How can a small helical protein cover exposed hydrophobic side chains while accommodating the charges around them? That is the problem at this site on a bacterial glutaredoxin domain-containing protein, where phenylalanines and leucines lie among acidic and basic residues.

Target sequence: MKVQIVGSHMCPGCVEILEEMKKRNVEVDFVNIFEDFHSLKYYLMLREQEDCYAEIRKQALQSDYPENGRLGIPCMILPDGRKFLDMDEAIAALEA

Starting minibinder, 81 residues: PSREERVLIGLLQVLLRAEESPSAEIRAGYRAVFRDLLADPNGALPEDELQRRFLDALAEAFKPDPELSGMINAVIAEFDQ

Co-folded model of the target and the binder:
Amino acid sequence: MKVQIVGSHMCPGCVEILEEMKKRNVEVDFVNIFEDFHSLKYYLMLREQEDCYAEIRKQALQSDYPENGRLGIPCMILPDGRKFLDMDEAIAALEA
Amino acid sequence: PSREERVLIGLLQVLLRAEESPSAEIRAGYRAVFRDLLADPNGALPEDELQRRFLDALAEAFKPDPELSGMINAVIAEFDQ
């Protein structure tokens, strides 16, 4: 019923997915990772444990990690629990 | 941004730099601190105490790396304001 977005209002990709959800009349639970330590901890847990972050974890070990801003936000979590870092994949899954 | 937001942003920046470390010792220490943070099954600790313990544990883990030590100590100094 509700899509969870884990990210930051300072992130352009997070602003973009919020606008796309609004256009689609999709209810959003937005988790701001800089709101409090609990929220940052939640994001760090996702980053360490979830399959959608596996490529980011692999790239970090390769030491040519692109841009300091490659945080893996927004993380888009569909009502069925599937998690996406790519907006087009998330929207395709939501609309399928 | 508030002091609390600056601390959290700085903390994330330190953690991203630690992830990139070529040192297996640094990466192992960082991951051990993460396991401790994630293993708090009670959720009973006050948020400030949990955050301070995490910062202190990172400072200990990063001692072999002067750059990471400098970065985490700057975050701790901001936290203590």

Every verdict on binding here, like every structure, is computed rather than measured. Each round makes replacements in the incumbent, the best binder so far, and they carry forward only if the variant ranks higher.

Round 1. In binder helix 1, E5 grazes target F34, and L12 rests against target F34, Y43 and L71. Is E5D/L12R deleterious to binding?

Prediction: Yes, severely. The variant has no reliable placement on the target. Burying arginine's charge among hydrophobic residues is the likely cause, though E5D may contribute.

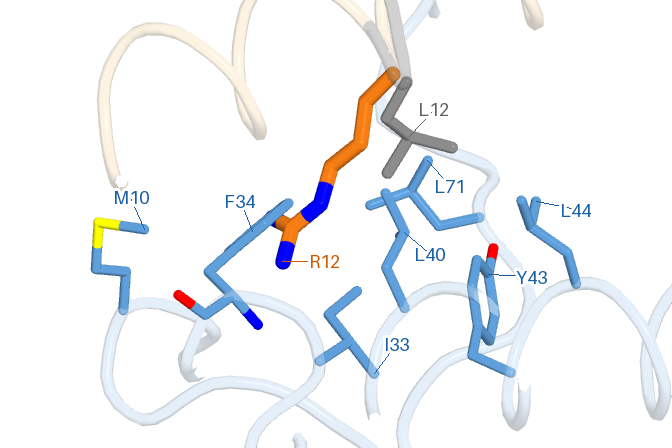
L12R, old side chain gray and new orange, with target residues including F34, Y43 and L71 in blue. Here and below, any dashes link polar atoms that lie close in one sampled model; only those that persist from model to model count as bonds in the text.

Round 2. Binder L11, in helix 1, contacts target L40, while R31, in helix 2, skims target E48. Would L11V/R31L bind any differently from the incumbent?

Prediction: Yes, far more weakly. Both positions keep their partners, so the contacts do not explain the drop. Valine's shorter reach and poorer fit to helices may matter.

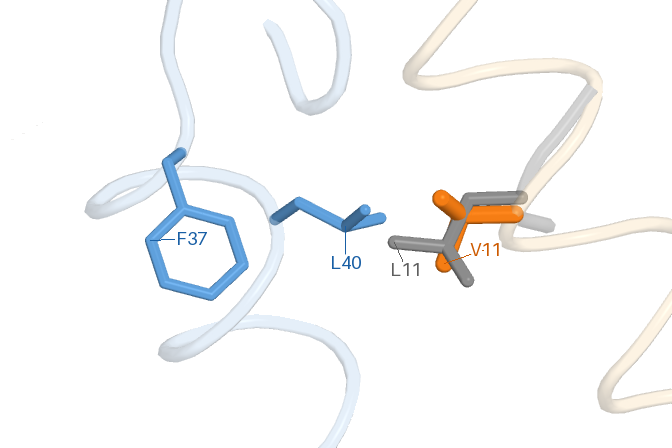
L11V beside target F37 and L40.

Round 3. In binder helix 1, I9 touches target M10 and F34, while E19 pairs with target R47 and touches A60. Is binding stronger or weaker with I9W/E19N?

Prediction: Much weaker. W9 retains only target F34, neutral N19 forms no salt bridge, and binder L12 loses target Y43. Lost charge pairing and disturbed packing could both be responsible.

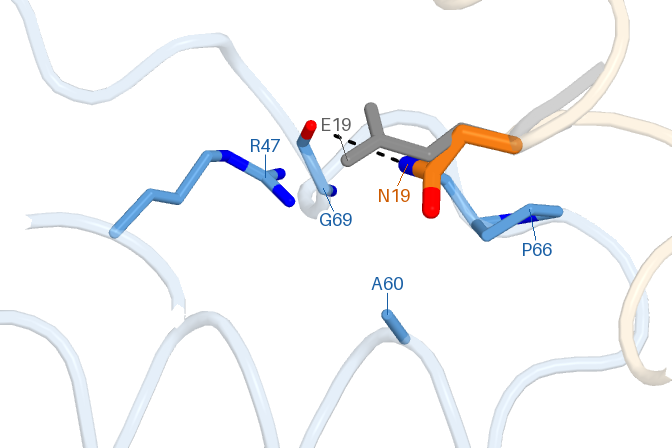
E19N with target R47 and A60.

Round 4. In helix 2, the binder's own F34 meets target L44 and E48. Binder L37 contacts target F37 and K41, with a backbone hydrogen bond to the latter. Does F34H/L37N harm binding?

Prediction: No, it is about neutral, and the incumbent stays. H34 keeps both partners, N37 keeps only the hydrogen bond, and binder L38 gains target L44. These positions seem to tolerate polar side chains.

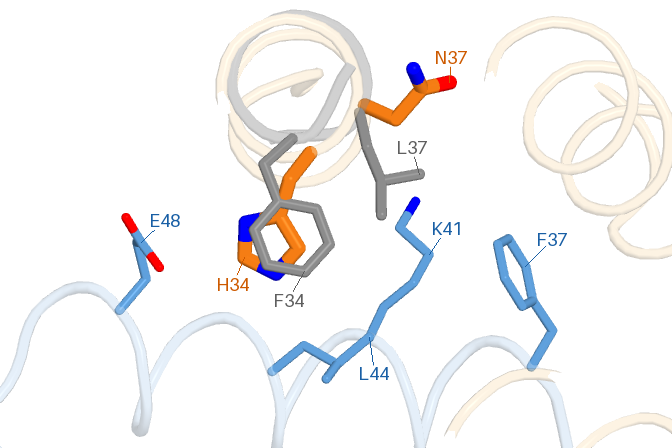
F34H/L37N with target F37, K41, L44 and E48.

Round 5. Binder E20, in helix 1, lightly touches target A60 and Y65, and L50, in helix 3, leans on target F37. Would E20A/L50E change binding?

Prediction: Yes, it strengthens it, and this variant becomes the incumbent. A20 grazes target A60 and R70, while E50 has no lasting target contact. Removing a glutamate with no salt-bridge partner from position 20 may outweigh the lost packing, but this round cannot separate the replacements.

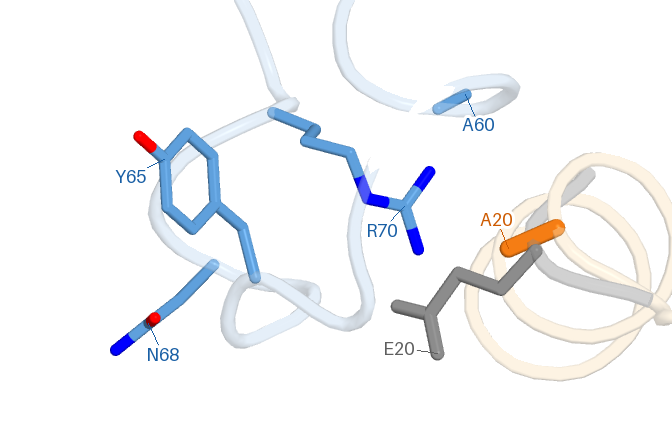
E20A near target A60, Y65 and R70.

Round 6. Binder L16, in helix 1, contacts target E67 and L71 and makes a backbone hydrogen bond with R70. Binder A20 only skims target A60 and R70. Which word fits L16Y/A20W binding, stronger or weaker?

Prediction: Weaker. Y16 meets target P66, R70 and L71, and W20 spreads over target Q59, A60, S63 and R70. However, the hydrogen bond disappears, as does the incumbent's salt bridge from E19 to target R70. The added bulk may disrupt more useful interactions than it supplies.

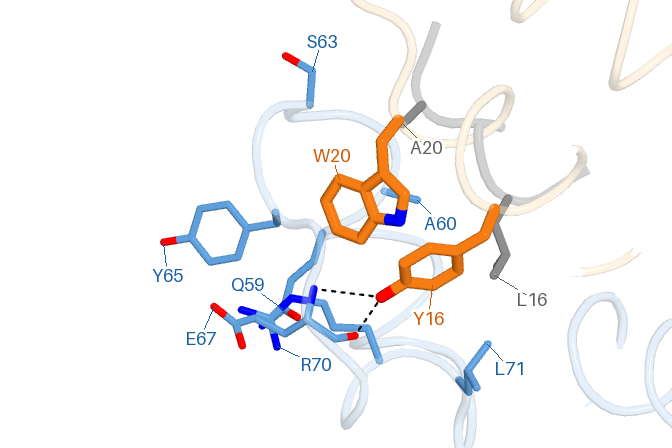
L16Y/A20W with target Q59, A60, S63, R70 and L71.

Round 7. Binder L12 sits against target F34, Y43 and L71, and L15, a helical turn along, against target L44. Is L12E/L15Y deleterious to binding?

Prediction: Yes, highly. E12 loses target Y43, although Y15 adds packing with target R47 and a hydrogen bond to E48. These gains probably cannot repay the cost of stripping water from a carboxylate at position 12.

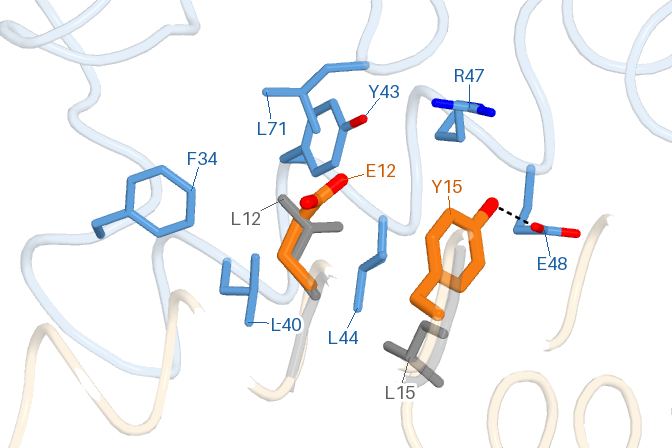
L12E/L15Y with target F34, Y43, L44, R47 and E48.

Round 8. Binder L8, in helix 1, nestles among target F34, D36, F37 and L40, and binder loop residue A44 touches target H38. Would L8V/A44Y bind differently from the incumbent?

Prediction: Yes, far more weakly. Both positions keep their neighbours, leaving the cause unclear. Valine may fill the space less well than leucine, or tyrosine may strain the loop.

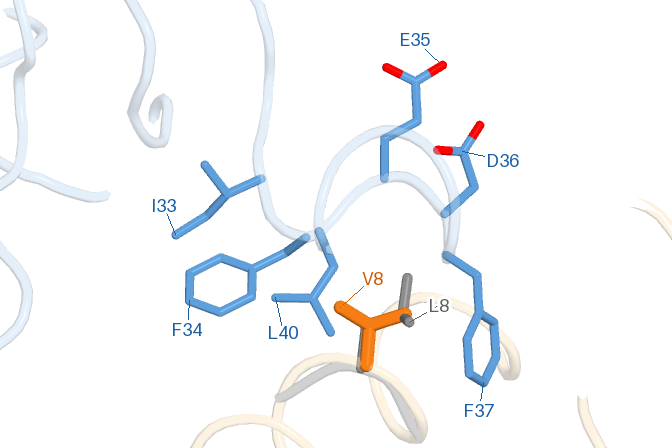
L8V among target F34, D36, F37 and L40.

Round 9. Binder L16 engages target E67, R70 and L71, whereas L55, in helix 3, has no consistent target partner. Does L16H/L55A make binding stronger or weaker?

Prediction: Much weaker. H16 trades those partners for target R47, and binder E19 loses its salt bridge to target R70. Histidine may be too polar here, and L55A could loosen the binder's own fold.

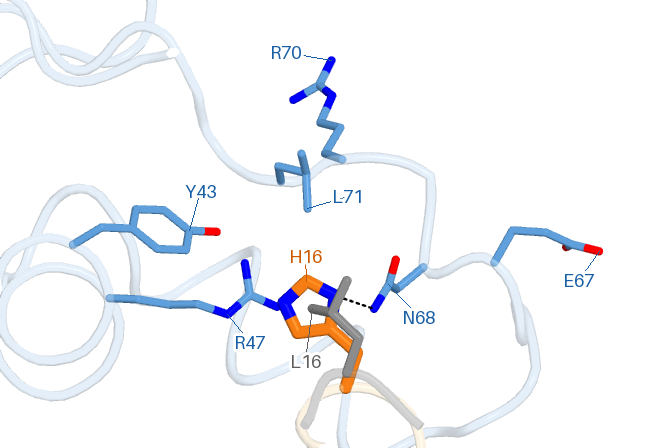
L16H with target R47, E67, R70 and L71.

Round 10. Binder L8 and L12 together cover the target patch around F34, L40 and L71. Is L8F/L12K detrimental to binding?

Prediction: Yes, greatly. No dependable bound arrangement emerges. As with arginine and glutamate, a charge at position 12 probably suits its hydrophobic surroundings poorly, and the ring at position 8 may add crowding.

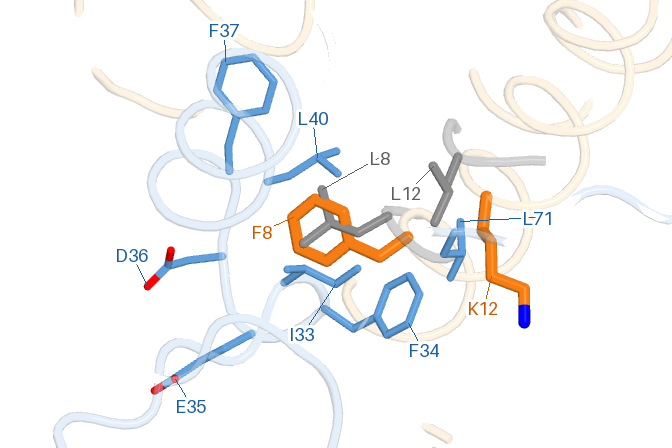
L8F/L12K with target F34, F37, L40 and L71.

Round 11. Binder L8 touches target F34, D36, F37 and L40, and L12 touches target F34, Y43 and L71. Would the uncharged pair L8M/L12Y alter binding?

Prediction: Yes, it becomes far weaker. M8 loses target D36 and F37, Y12 loses target Y43, and binder L16 loses target E67. This suggests that the patch is sensitive to shape as well as charge.

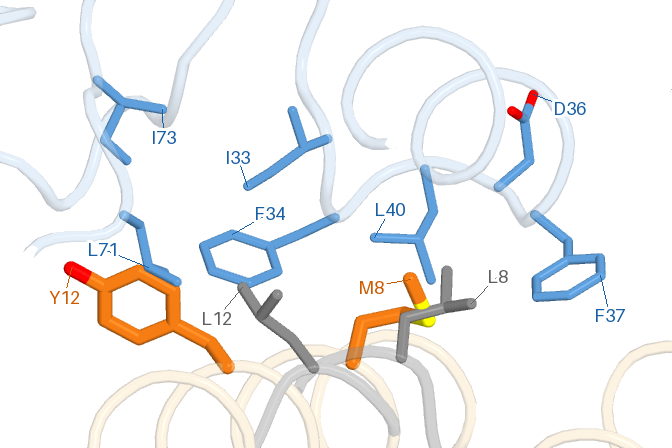
L8M/L12Y with target F34, D36, F37, L40 and L71.

Round 12. Binder E19 forms salt bridges with target R47 and R70, while Q51, in helix 3, lies against target F37. Stronger or weaker: which describes binding with E19D/Q51W?

Prediction: Far weaker. The complex is too uncertain for contacts to be assigned. Aspartate keeps the charge but may be too short to span both arginines, or tryptophan may crowd target F37.

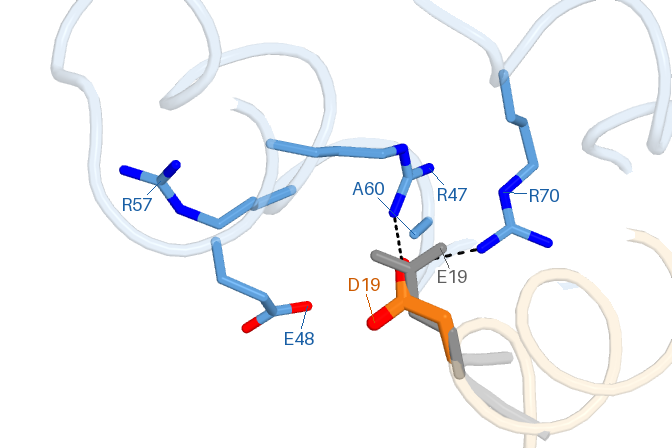
E19D with target R47, A60 and R70.

Round 13. In binder helix 1, V7 just reaches target F37, and L16 engages target E67, R70 and L71. Does V7W/L16E impair binding?

Prediction: Yes, severely. The binder shifts, with W7 settling against target F37 and E16 only brushing target N68, G69 and L71. Binder L11, L12 and E19 lose target L40, Y43 and R70, respectively. A carboxylate near acidic target E67, or the new tryptophan's bulk, could drive the movement.

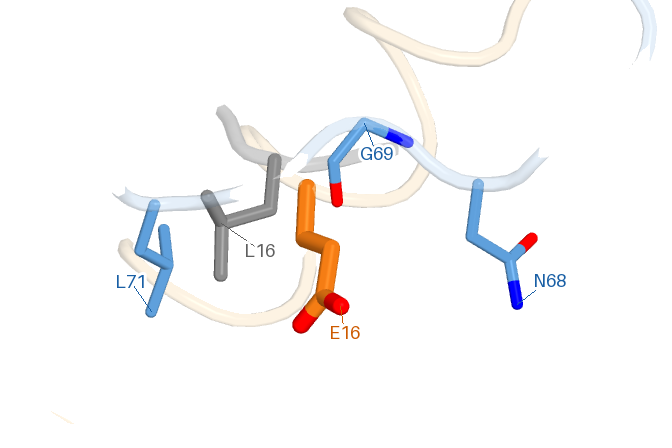
L16E near target N68, G69 and L71.

Round 14. Binder L8 lies among target F34, D36, F37 and L40, and L15 rests on target L44. Would L8W/L15F bind any differently?

Prediction: Yes, much more weakly. The rings touch the same residues as the leucines, so the contacts offer no explanation. Larger side chains may simply fit these spaces less comfortably.

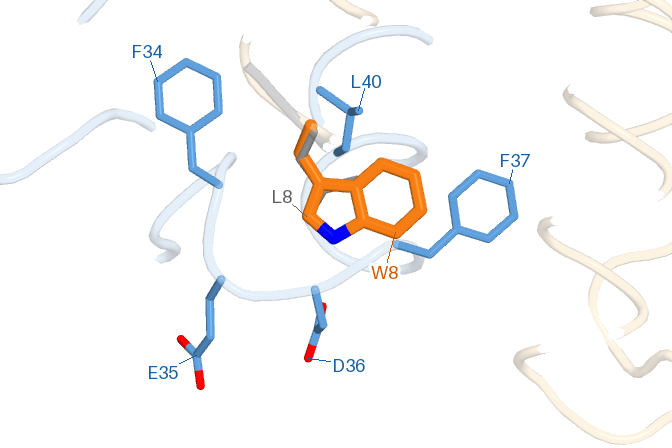
L8W among target F34, D36, F37 and L40.

Round 15. Binder L12 contacts target F34 and Y43 and shares target L71 with binder L16. Is the L12F/L16K variant's binding stronger or weaker?

Prediction: Far weaker. No trustworthy binding geometry results. Phenylalanine may overfill position 12 while lysine brings a charge beside target L71, and either could unseat the helix.

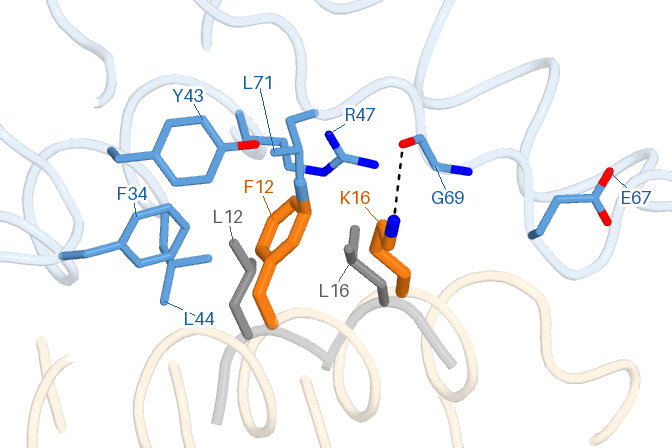
L12F/L16K with target F34, Y43, E67 and L71.

Round 16. Binder loop residue D40 grazes target K41, and E50, in helix 3, lacks a steady target partner. Is D40T/E50L deleterious to binding?

Prediction: No, it is advantageous, and this variant becomes the incumbent. The restored L50 rests on target F37, and T40 makes a backbone hydrogen bond with target K41. Binder N42 now touches target H38 and hydrogen-bonds to K41, while binder E47 bonds to the target H38 backbone. Hydrophobic cover and a better-seated loop plausibly both help.

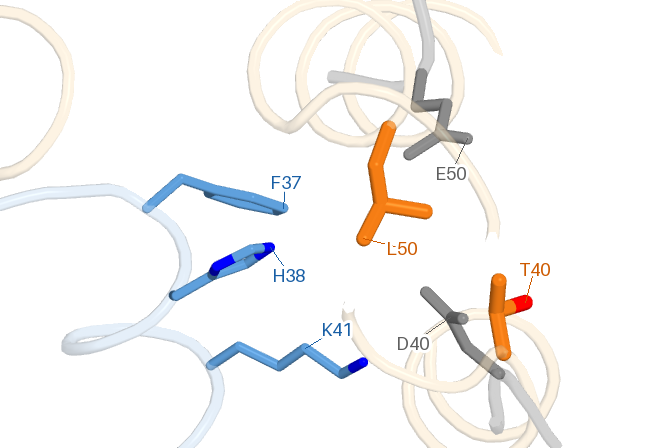
D40T/E50L with target F37, H38 and K41.

Round 17. Binder L16 still engages target E67, R70 and L71, and F54, in helix 3, meets target F37. Would L16F/F54Y bind differently from the incumbent?

Prediction: No, essentially no differently, so the incumbent stays. F16 contacts target R47, E67, R70 and L71 without the backbone hydrogen bond, Y54 keeps target F37, and binder L12 loses target L71. Gains and losses appear to cancel.

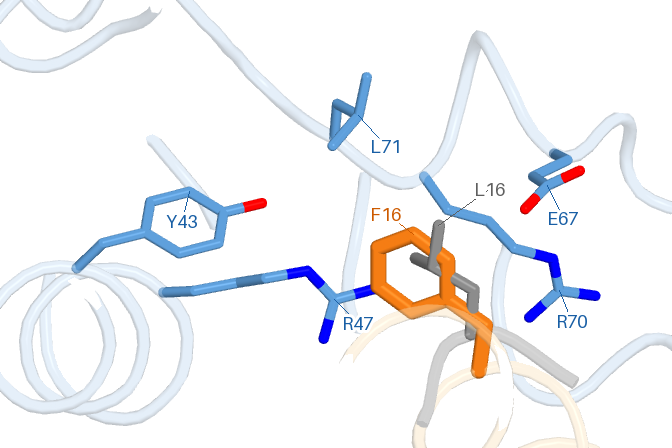
L16F with target R47, E67, R70 and L71.

Round 18. Binder L12 touches target F34, Y43 and L71, while N42, in the loop, contacts target H38 and hydrogen-bonds to K41. Is binding stronger or weaker with L12I/N42Q?

Prediction: Weaker. I12 loses target L71, and Q42 drops the hydrogen bond and only skims target H38. Both replacements preserve chemical character, so branching at position 12, length at position 42, or both probably matter.

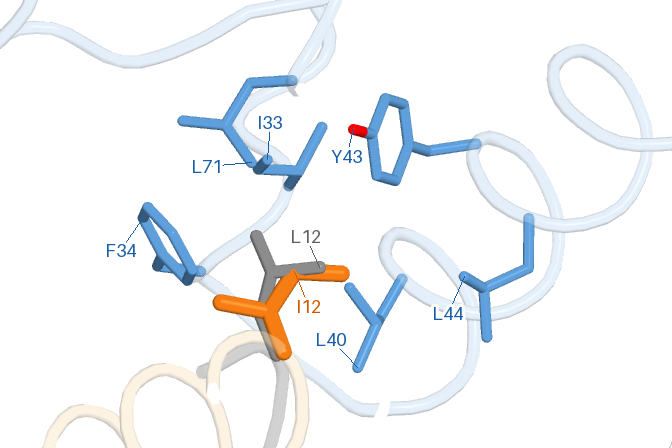
L12I with target F34, Y43 and L71.

The best design overall is the incumbent from round 16, predicted to bind far better than the start. Because position 50 returns to leucine, its net change is E20A/D40T.

Final sequence: PSREERVLIGLLQVLLRAEASPSAEIRAGYRAVFRDLLATPNGALPEDELQRRFLDALAEAFKPDPELSGMINAVIAEFDQ

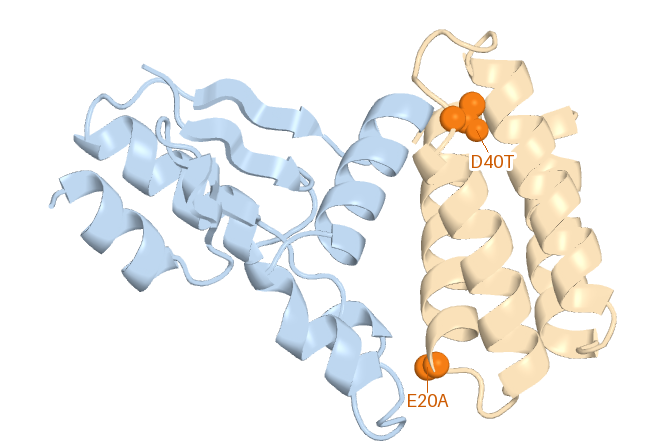
The final complex, target pale blue and binder pale orange, with the E20A/D40T side chains as orange spheres.

The predictions favor a hydrophobic stripe along binder helix 1, with L8, I9, L11, L12, L15 and L16 covering target M10, F34, F37, L40, Y43, L44 and L71. Leucine looks best at positions 8 and 12, where every alternative tried ranks lower, though always alongside a second replacement. Position 16 accepts phenylalanine, whereas variants with tyrosine, histidine or a charge there fall behind.

At the end of that stripe, they favor glutamate at binder position 19, long enough to reach target R47 and R70, beside a small neutral residue at 20. Binder L37, L50, Q51 and F54 gather around target F37, and the binder loop does well with compact polar residues, T40 and N42, next to target H38 and K41. Binder positions 34, 37 and 54 seem more forgiving.

The changes to avoid, on these predictions, are charges within the hydrophobic stripe, aromatic bulk or altered branching at positions 8 and 12, and a shorter side chain at 19. Touching more of the target does not by itself improve modelled binding, which appears to depend on close hydrophobic fit with polar partners within reach at the edges.